Engineer: The target is a DUF3421 domain-containing protein from Schistosomatidae, possibly a single domain of it: MKHVNMEIYLLMAKIGKSVQIPLSWIPQSHGKYPENAISVGDGVFVVRSRFLNEMLPGKLVPKEGKCYCSHGGEEIELTEYEVLCDTSLHELGKGYEWVKSSGGEYPKRAIIAGIGSDGKPLYIAKGYVENNVCVGKLHEGHVCAYMPWGRRENPISDYEVLVWKKIKN

The starting minibinder is: MTKEEILEIMKKAIELYKKYLSTGNLSEEEQKEARELLKKYFELREEFTDEEIEEIAEKNFSERDENLFMSAFIDFQKPSFLQ

Predicted structure:
Amino acid sequence: MKHVNMEIYLLMAKIGKSVQIPLSWIPQSHGKYPENAISVGDGVFVVRSRFLNEMLPGKLVPKEGKCYCSHGGEEIELTEYEVLCDTSLHELGKGYEWVKSSGGEYPKRAIIAGIGSDGKPLYIAKGYVENNVCVGKLHEGHVCAYMPWGRRENPISDYEVLVWKKIKN
Amino acid sequence: MTKEEILEIMKKAIELYKKYLSTGNLSEEEQKEARELLKKYFELREEFTDEEIEEIAEKNFSERDENLFMSAFIDFQKPSFLQ
Repeated sequence: MKHVNMEIYLLMAKIGKSVQIPLSWIPQSHGKYPENAISVGDGVFVVRSRFLNEMLPGKLVPKEGKCYCSHGGEEIELTEYEVLCDTSLHELGKGYEWVKSSGGEYPKRAIIAGIGSDGKPLYIAKGYVENNVCVGKLHEGHVCAYMPWGRRENPISDYEVLVWKKIKN
Repeated sequence: MTKEEILEIMKKAIELYKKYLSTGNLSEEEQKEARELLKKYFELREEFTDEEIEEIAEKNFSERDENLFMSAFIDFQKPSFLQ
């Protein structure tokens, strides 16, 4: 298992004068996550994992030792994943936010986690299924986001999309 | 000078990142290229304001490609790309 040096990721976050790369994908497994992992609440975190020929955004549920992604109508369980971590520098401020969207729309500066087999981007979306917070995918060209929950891929029309934002000093 | 160079870097980064996302693999040569694109972009980026970069990107790239470009560097900064 690759040992992740958080210090080198933080150094890379500060490139140039006031420009930063405020996010990092950090490999983890079996429910583990770094201290600066981005949570969506209720012990659920933002991840992505490769399944077949796609890199899929999804949710990490550490209590269950695995992450979950949506694919082909199903909730896919995986034990190897990358955790999205906040590597923003204090002097540059927070470089990302969640933006409300609907109907397959996504805002400017939406972060791409993967690409579908059709060659179109997969964005990172969060929302609720039966009052459970989930992280899933927004597939460009589709009219909804998809959330892994209850062994299924759940379409939802109202969601939030993760975007990067410019840092101001 | 630098506007055409930064556009070429952006185009190349987008192409390389699409390959990385779809295949999960880049050759050692492609990993070196990704690292060099990151380094060169931020060196040249110093010559522009945020507003100038936004205008260049908006005039030359779709919103999808802008998103791909910015997302590419989230991955290209990985330690494996620094080797």

Analyst: Every structure and change in binding discussed here is predicted, not measured.

Engineer: Do Arg45→Pro, Phe73→Tyr and Ile74→Phe make a better predicted binder?

Analyst: No, a worse one, so the starting design remains the parent. Pro45 gives up arginine's contact with target Val19, which Tyr73 now meets. Phe74 leaves target Leu23 and Trp25 for Ile21, Pro22, Ile111 and Trp164, while binder Ser71 loses its packing against target Ile112. Proline may strain the second helix, or the larger ring may crowd the fourth, but the effects can't be separated.

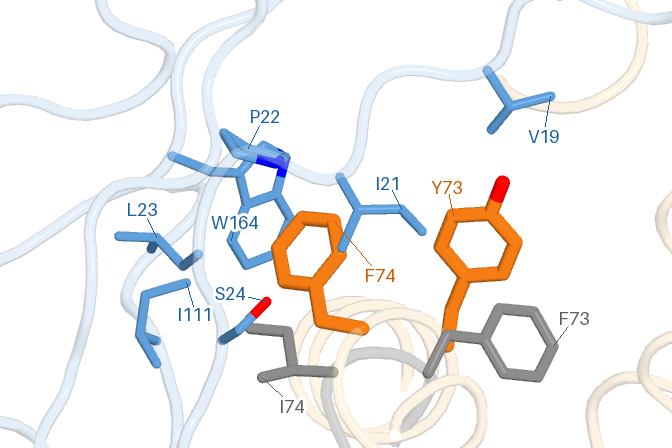
Ile74→Phe and Phe73→Tyr near target Val19, Leu23 and Trp164, with old side chains gray, new ones orange and target residues blue. Each close-up shows one of several predicted models, with close polar atoms joined by dashes; the text goes by what most predictions agree on, which may be fewer bonds.

Engineer: How does a variant with Asn67→Asp and Met70→Asn rank against the parent?

Analyst: Below it in predicted binding. Binder Asn67 hydrogen-bonds to the backbone of target Arg109 and Ala110 and rests against Ile112 and Tyr123. Aspartate, which lacks the amide's hydrogen-bond donor, loses Ala110 and Tyr123. Asn70 still meets target Trp164, but a small polar group probably suits that ring less than methionine does. Either could be responsible.

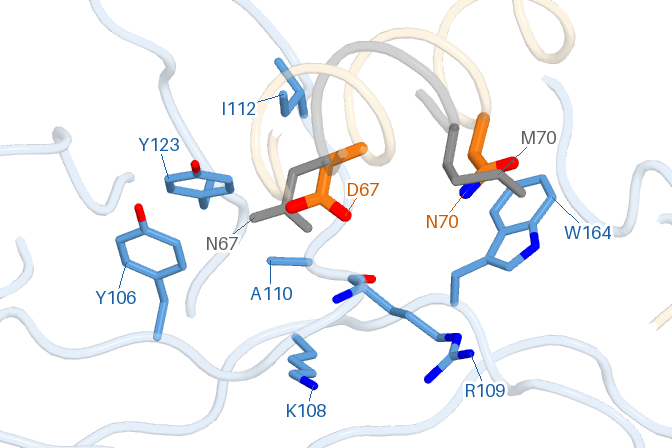
Asn67→Asp and Met70→Asn beside target Arg109, Ala110 and Trp164.

Engineer: Suppose Phe42→Trp and Ser71→Leu were present. Would predicted binding be poorer?

Analyst: Yes, far poorer, and the binder can't be placed reliably. In the parent, Phe42 lies against target Ile15, Val19 and Ile21, and little Ser71 hydrogen-bonds to the backbone of target Ile112. Both replacements are bulkier and leucine has no hydroxyl, so crowding or a lost bond is plausible, though there are no dependable contacts to check.

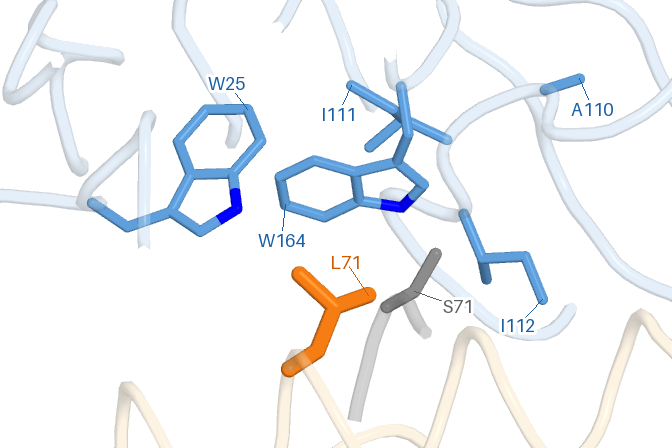
Ser71→Leu near target Ile111, Ile112 and Trp164.

Engineer: True or false: Gly24→Ala with Lys78→Arg changes predicted binding very little.

Analyst: True, so the parent stays. Ala24 makes closer contact with target Arg50. Arg78 adds packing and a hydrogen bond with target Trp25, although binder Ile74 loses that residue. Like lysine, arginine pairs with target Glu82 but sits near the positive Arg48, so the electrostatic compromise remains.

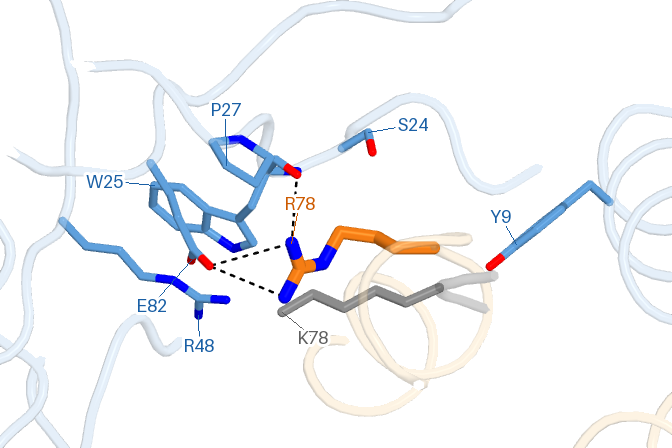
Lys78→Arg among target Trp25, Arg48 and Glu82.

Engineer: Is binding lost with Asp50→Glu, Asn67→Ile and Ser71→Val?

Analyst: Yes, predicted binding declines sharply and the binder shifts position. Ile67 and Val71 can't reproduce the side-chain hydrogen bonds to the backbone of target Arg109, Ala110 and Ile112, and both end up against Trp164. Glu50 reaches target Lys17, where aspartate had no lasting partner. My inference is that the polar pair holds the fourth helix in register.

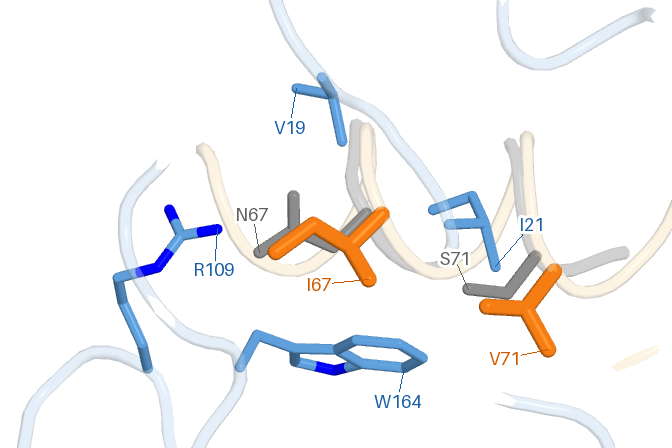
Asn67→Ile and Ser71→Val near target Arg109 and Trp164, with the old binder laid onto the new pose.

Engineer: Identify the impact of Glu58→His and Phe73→Tyr on binding strength.

Analyst: Predicted strength is essentially unaffected, and neither is kept. Glu58 only grazed target Lys108, and histidine finds no regular partner. Phe73 skimmed target Ile21, whereas tyrosine meets Gln20. Both positions seem peripheral, which suggests Tyr73 was not the main problem in the first step.

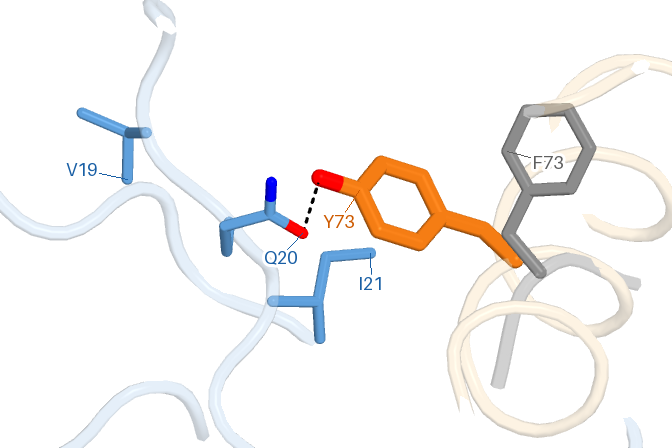
Phe73→Tyr beside target Val19, Gln20 and Ile21.

Engineer: Does Ser22→Ile make this a better binder?

Analyst: No, it's predicted to be no different. Serine brushes target Arg50, Asn53 and Ile115, while isoleucine settles against Ile115. Binder Glu58 also forms a salt bridge with target Lys108. A hydrophobic contact at what looks like the rim apparently adds little, and the parent stands.

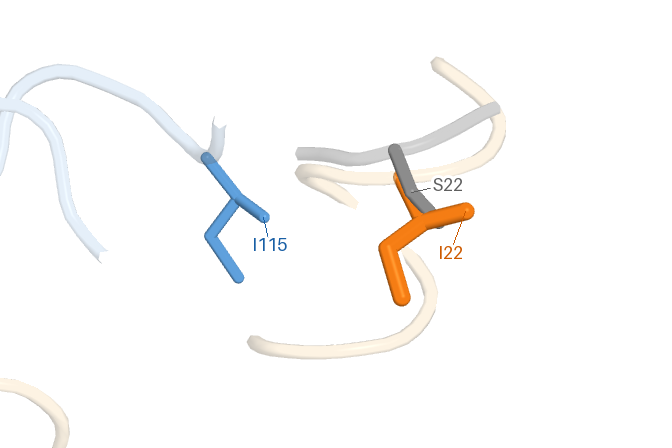
Ser22→Ile next to target Ile115.

Engineer: Where does the neighboring Leu21→Phe rank against the parent?

Analyst: Below it, by prediction. Leu21, in the first helix, nestles against target Gly114 and Ile115 while its backbone hydrogen-bonds to target Arg50. Phenylalanine keeps the packing and adds Ala113, but the hydrogen bond disappears. The ring probably nudges the backbone away, so touching more of the target needn't mean fitting better.

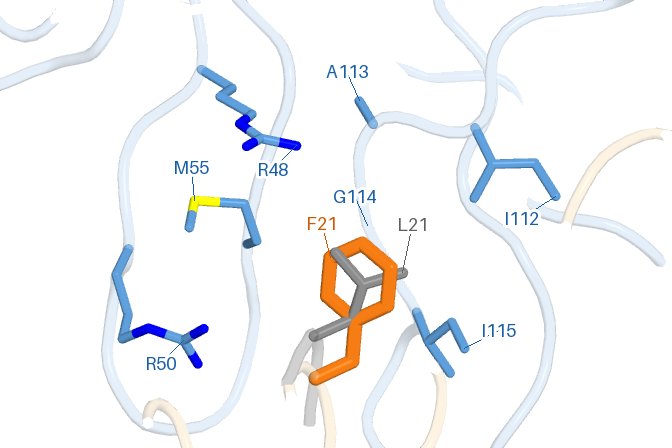
Leu21→Phe near target Arg50, Ala113, Gly114 and Ile115.

Engineer: Suppose Glu54→Asp were present. Would the binder be poorer?

Analyst: No, it's modelled as about equally good, and Glu54 stays. From the third helix, the shorter acid loses its packing against target Lys166 but keeps the salt bridge. A flexible lysine can presumably accommodate either length.

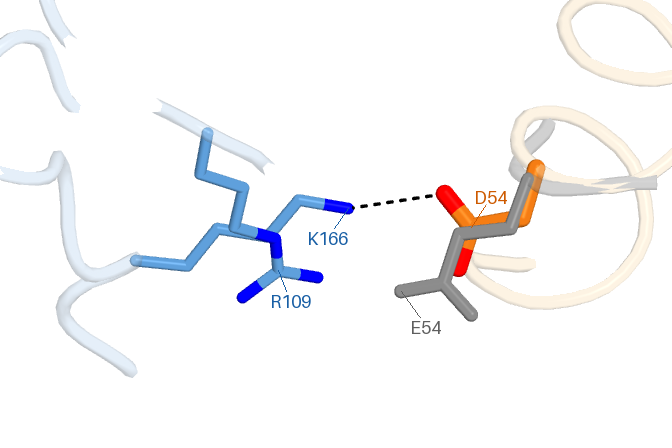
Glu54→Asp near target Arg109 and Lys166.

Engineer: True or false: Glu63→Lys changes binding very little.

Analyst: False; predicted binding improves, and this becomes the parent. Glutamate hydrogen-bonded to the backbone of target Lys108. Lysine bonds to the backbone of Tyr106 instead and lies along both residues. Binder Met70 also gains target Arg109, and binder Glu58 pairs with Lys108, though that bridge brought no benefit alongside Ile22. Adding a positive charge beside a basic loop looks unpromising, but lysine's reach and ability to donate a hydrogen bond seem to matter more.

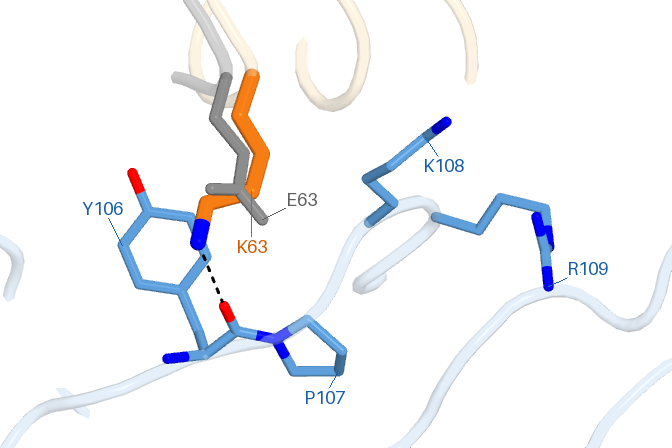
Glu63→Lys along target Tyr106, Pro107 and Lys108.

Engineer: Is binding lost with Phe42→Ile, Glu46→Ile and Lys78→Ser?

Analyst: No, the prediction is a gain, and all three carry forward. Ile42 keeps phenylalanine's contact with target Ile15 and adds Met12. Ile46 also reaches Ile15, where this parent's glutamate had no stable contact. Ser78 gives up the salt bridge to target Glu82, escapes the like charge of Arg48, and tucks against Ser24 and Trp25, bonding to the latter's backbone. Better hydrophobic coverage and less repulsion could both contribute.

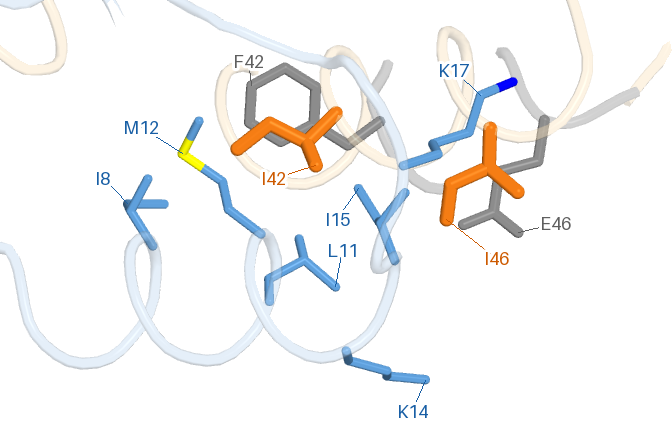
Phe42→Ile and Glu46→Ile facing target Met12 and Ile15.

Engineer: What is the impact of Tyr41→Ile, Glu58→Lys and Gln77→Arg?

Analyst: Predicted binding holds level, so none is adopted. Ile41 loses tyrosine's faint contact with target Ile21, and Lys58 loses the bridge to target Lys108. Arg77 trades glutamine's hydrogen bonds with target Leu23 and Ser24 for one to the Ile21 backbone. Binder Arg45 forms new bonds with target Ser18, which may offset the losses.

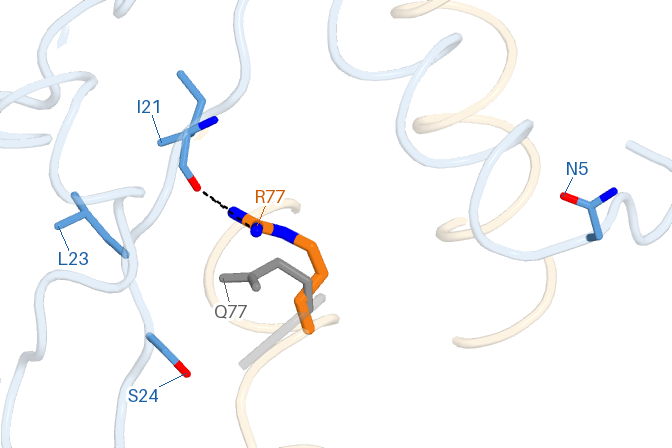
Gln77→Arg beside target Ile21, Leu23 and Ser24.

Engineer: Do Asp50→Glu and Met70→Leu make a better binder?

Analyst: Yes, they're predicted to, giving a new parent. Asp50 hardly reached target Ile167, whereas the longer glutamate forms a salt bridge with target Arg109. Leu70 keeps methionine's contacts with Arg109 and Trp164. Binder Glu54 gains a bridge to target Lys108 and binder Asn67 a bond to the Pro107 backbone, although binder Arg64 loses its bridge to Glu140. Neither substitution is isolated, but Glu50's presence here suggests the earlier drop with it came from Ile67 and Val71.

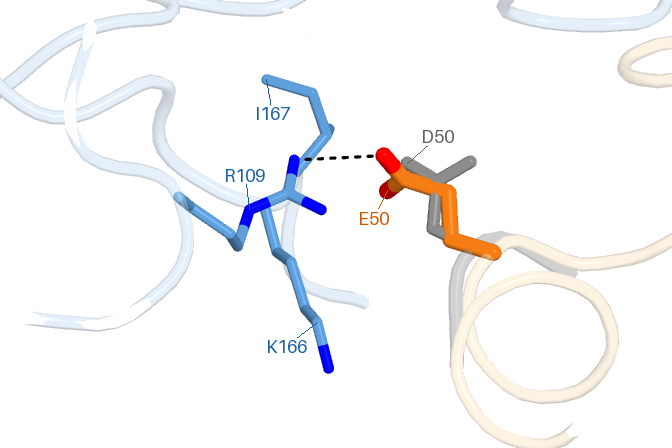
Asp50→Glu near target Arg109, Lys166 and Ile167.

Engineer: How do Ser22→Ala and Gln83→Asn rank against that parent?

Analyst: Level with it in predicted binding, so it stays. Alanine skims target Arg50, Asn53 and Ile115 just as serine did, and the binder's last residue loses only a glancing contact with target Lys2. Position 22 appears indifferent among serine, alanine and isoleucine.

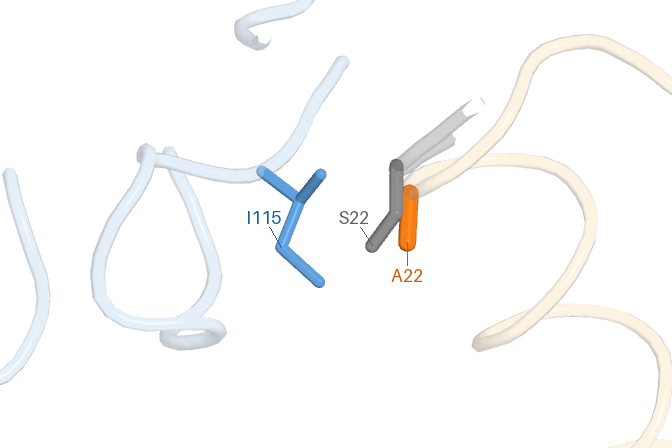
Ser22→Ala next to target Ile115.

Engineer: With Glu66→Trp, Asn67→Met and Leu68→Met, would binding be poorer?

Analyst: Yes, it's predicted to be much poorer. Trp66 finds no partner where glutamate brushed target Lys108, and Met68 preserves leucine's contact with target Ile112. Met67 lies against target Tyr106, Ala110 and Tyr123, but asparagine's hydrogen bonds to Tyr123 and the backbone of Pro107, Arg109 and Ala110 all vanish. That is the likeliest cause: every variant replacing Asn67 fares worse, although none replaces it alone.

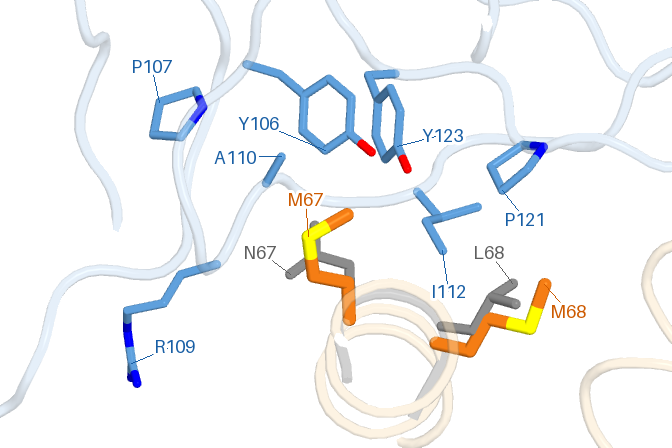
Asn67→Met and Leu68→Met near target Pro107, Ala110, Ile112 and Tyr123.

Engineer: True or false: Glu58→Asp with Phe73→Met changes binding very little.

Analyst: True in the predictions, and neither is retained. Asp58 keeps the bridge to target Lys108 while losing the packing. Met73 reaches target Trp164, where phenylalanine only skimmed Ile21. Binder Arg64 regains its bridge to target Glu140, but binder Asp75 and Gln77 lose bonds to target Trp25 and Ser24, so the changes may cancel.

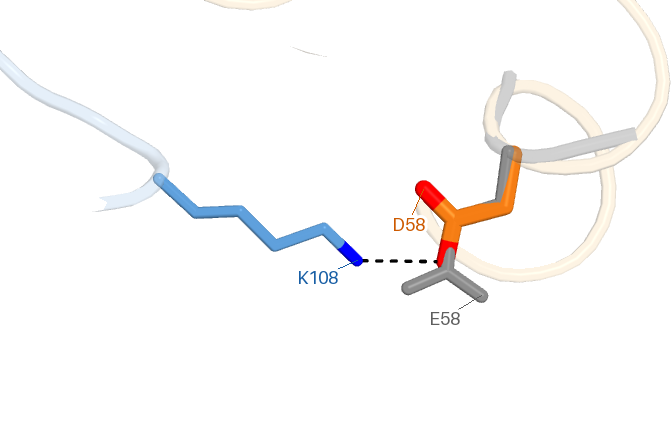
Glu58→Asp beside target Lys108.

Engineer: Is binding lost with Arg64→Tyr, Ile74→Gln and Pro79→Asp?

Analyst: Yes, predicted binding falls steeply. Tyr64 keeps arginine's contacts with target Pro121 and Glu140, and Asp79 meets target Tyr9 where proline met Ile26. Gln74 hydrogen-bonds to target Trp164 but loses Ile111, and places a polar amide among hydrophobic residues such as Leu23. Binder Tyr17 also loses its bond to the target Ile112 backbone. Burying that amide may be costly, though the other substitutions could share the blame.

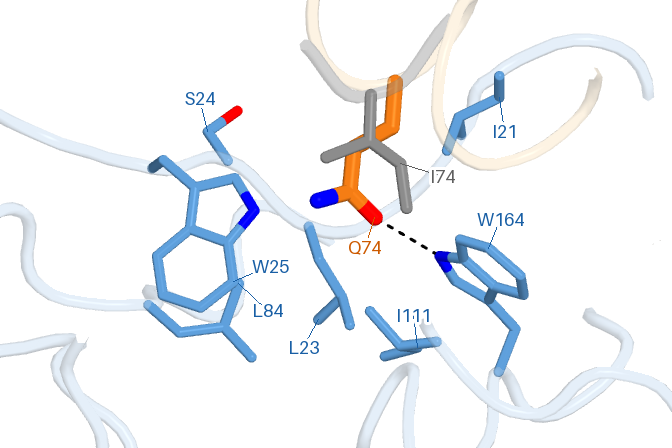
Ile74→Gln among target Ile21, Leu23, Ile111 and Trp164.

Engineer: Which design comes out best overall?

Analyst: The one carrying Phe42→Ile, Glu46→Ile, Asp50→Glu, Glu63→Lys, Met70→Leu and Lys78→Ser. It is predicted to bind far better than the start, with a confidently modelled interface: MTKEEILEIMKKAIELYKKYLSTGNLSEEEQKEARELLKKYIELRIEFTEEEIEEIAEKNFSKRDENLFLSAFIDFQSPSFLQ

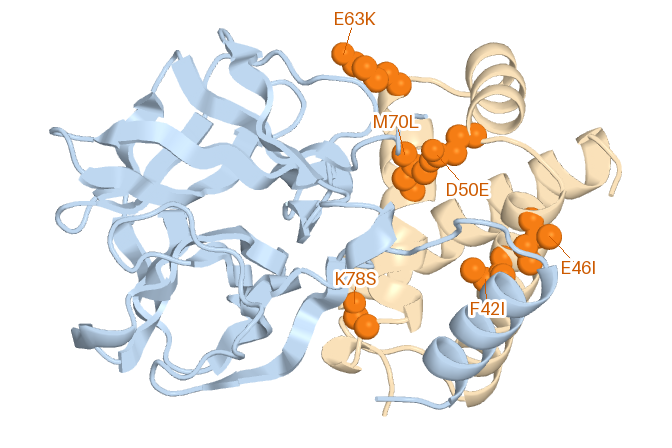
The final complex, with the target pale blue, the binder pale orange and side chains that differ from the start as orange spheres.

Engineer: What does this target want from a binder?

Analyst: The predictions favor a fourth helix that hydrogen-bonds to the target's backbone from Tyr106 to Ile112, using a long donor at binder Lys63 and small polar side chains at Asn67 and Ser71. Beside these, they favor aliphatic Leu70 and Ile74 against target Trp164, with Ile74 also covering Leu23 and Ile111.

Elsewhere, they favor binder Leu21 against target Gly114 and Ile115, isoleucines at 42 and 46 toward the target helix bearing Ile15, acids at 50 and 54 facing target Lys108, Arg109 and Lys166, and a small neutral Ser78 by target Trp25. Binder positions 22, 58 and 73 look tolerant.

They disfavor a ring at binder position 21, replacing Asn67, hydrophobic residues at 71, polar ones at 70 or 74, and an aromatic at 74. Only the first of those is isolated by a single substitution; the rest are inferred from combinations.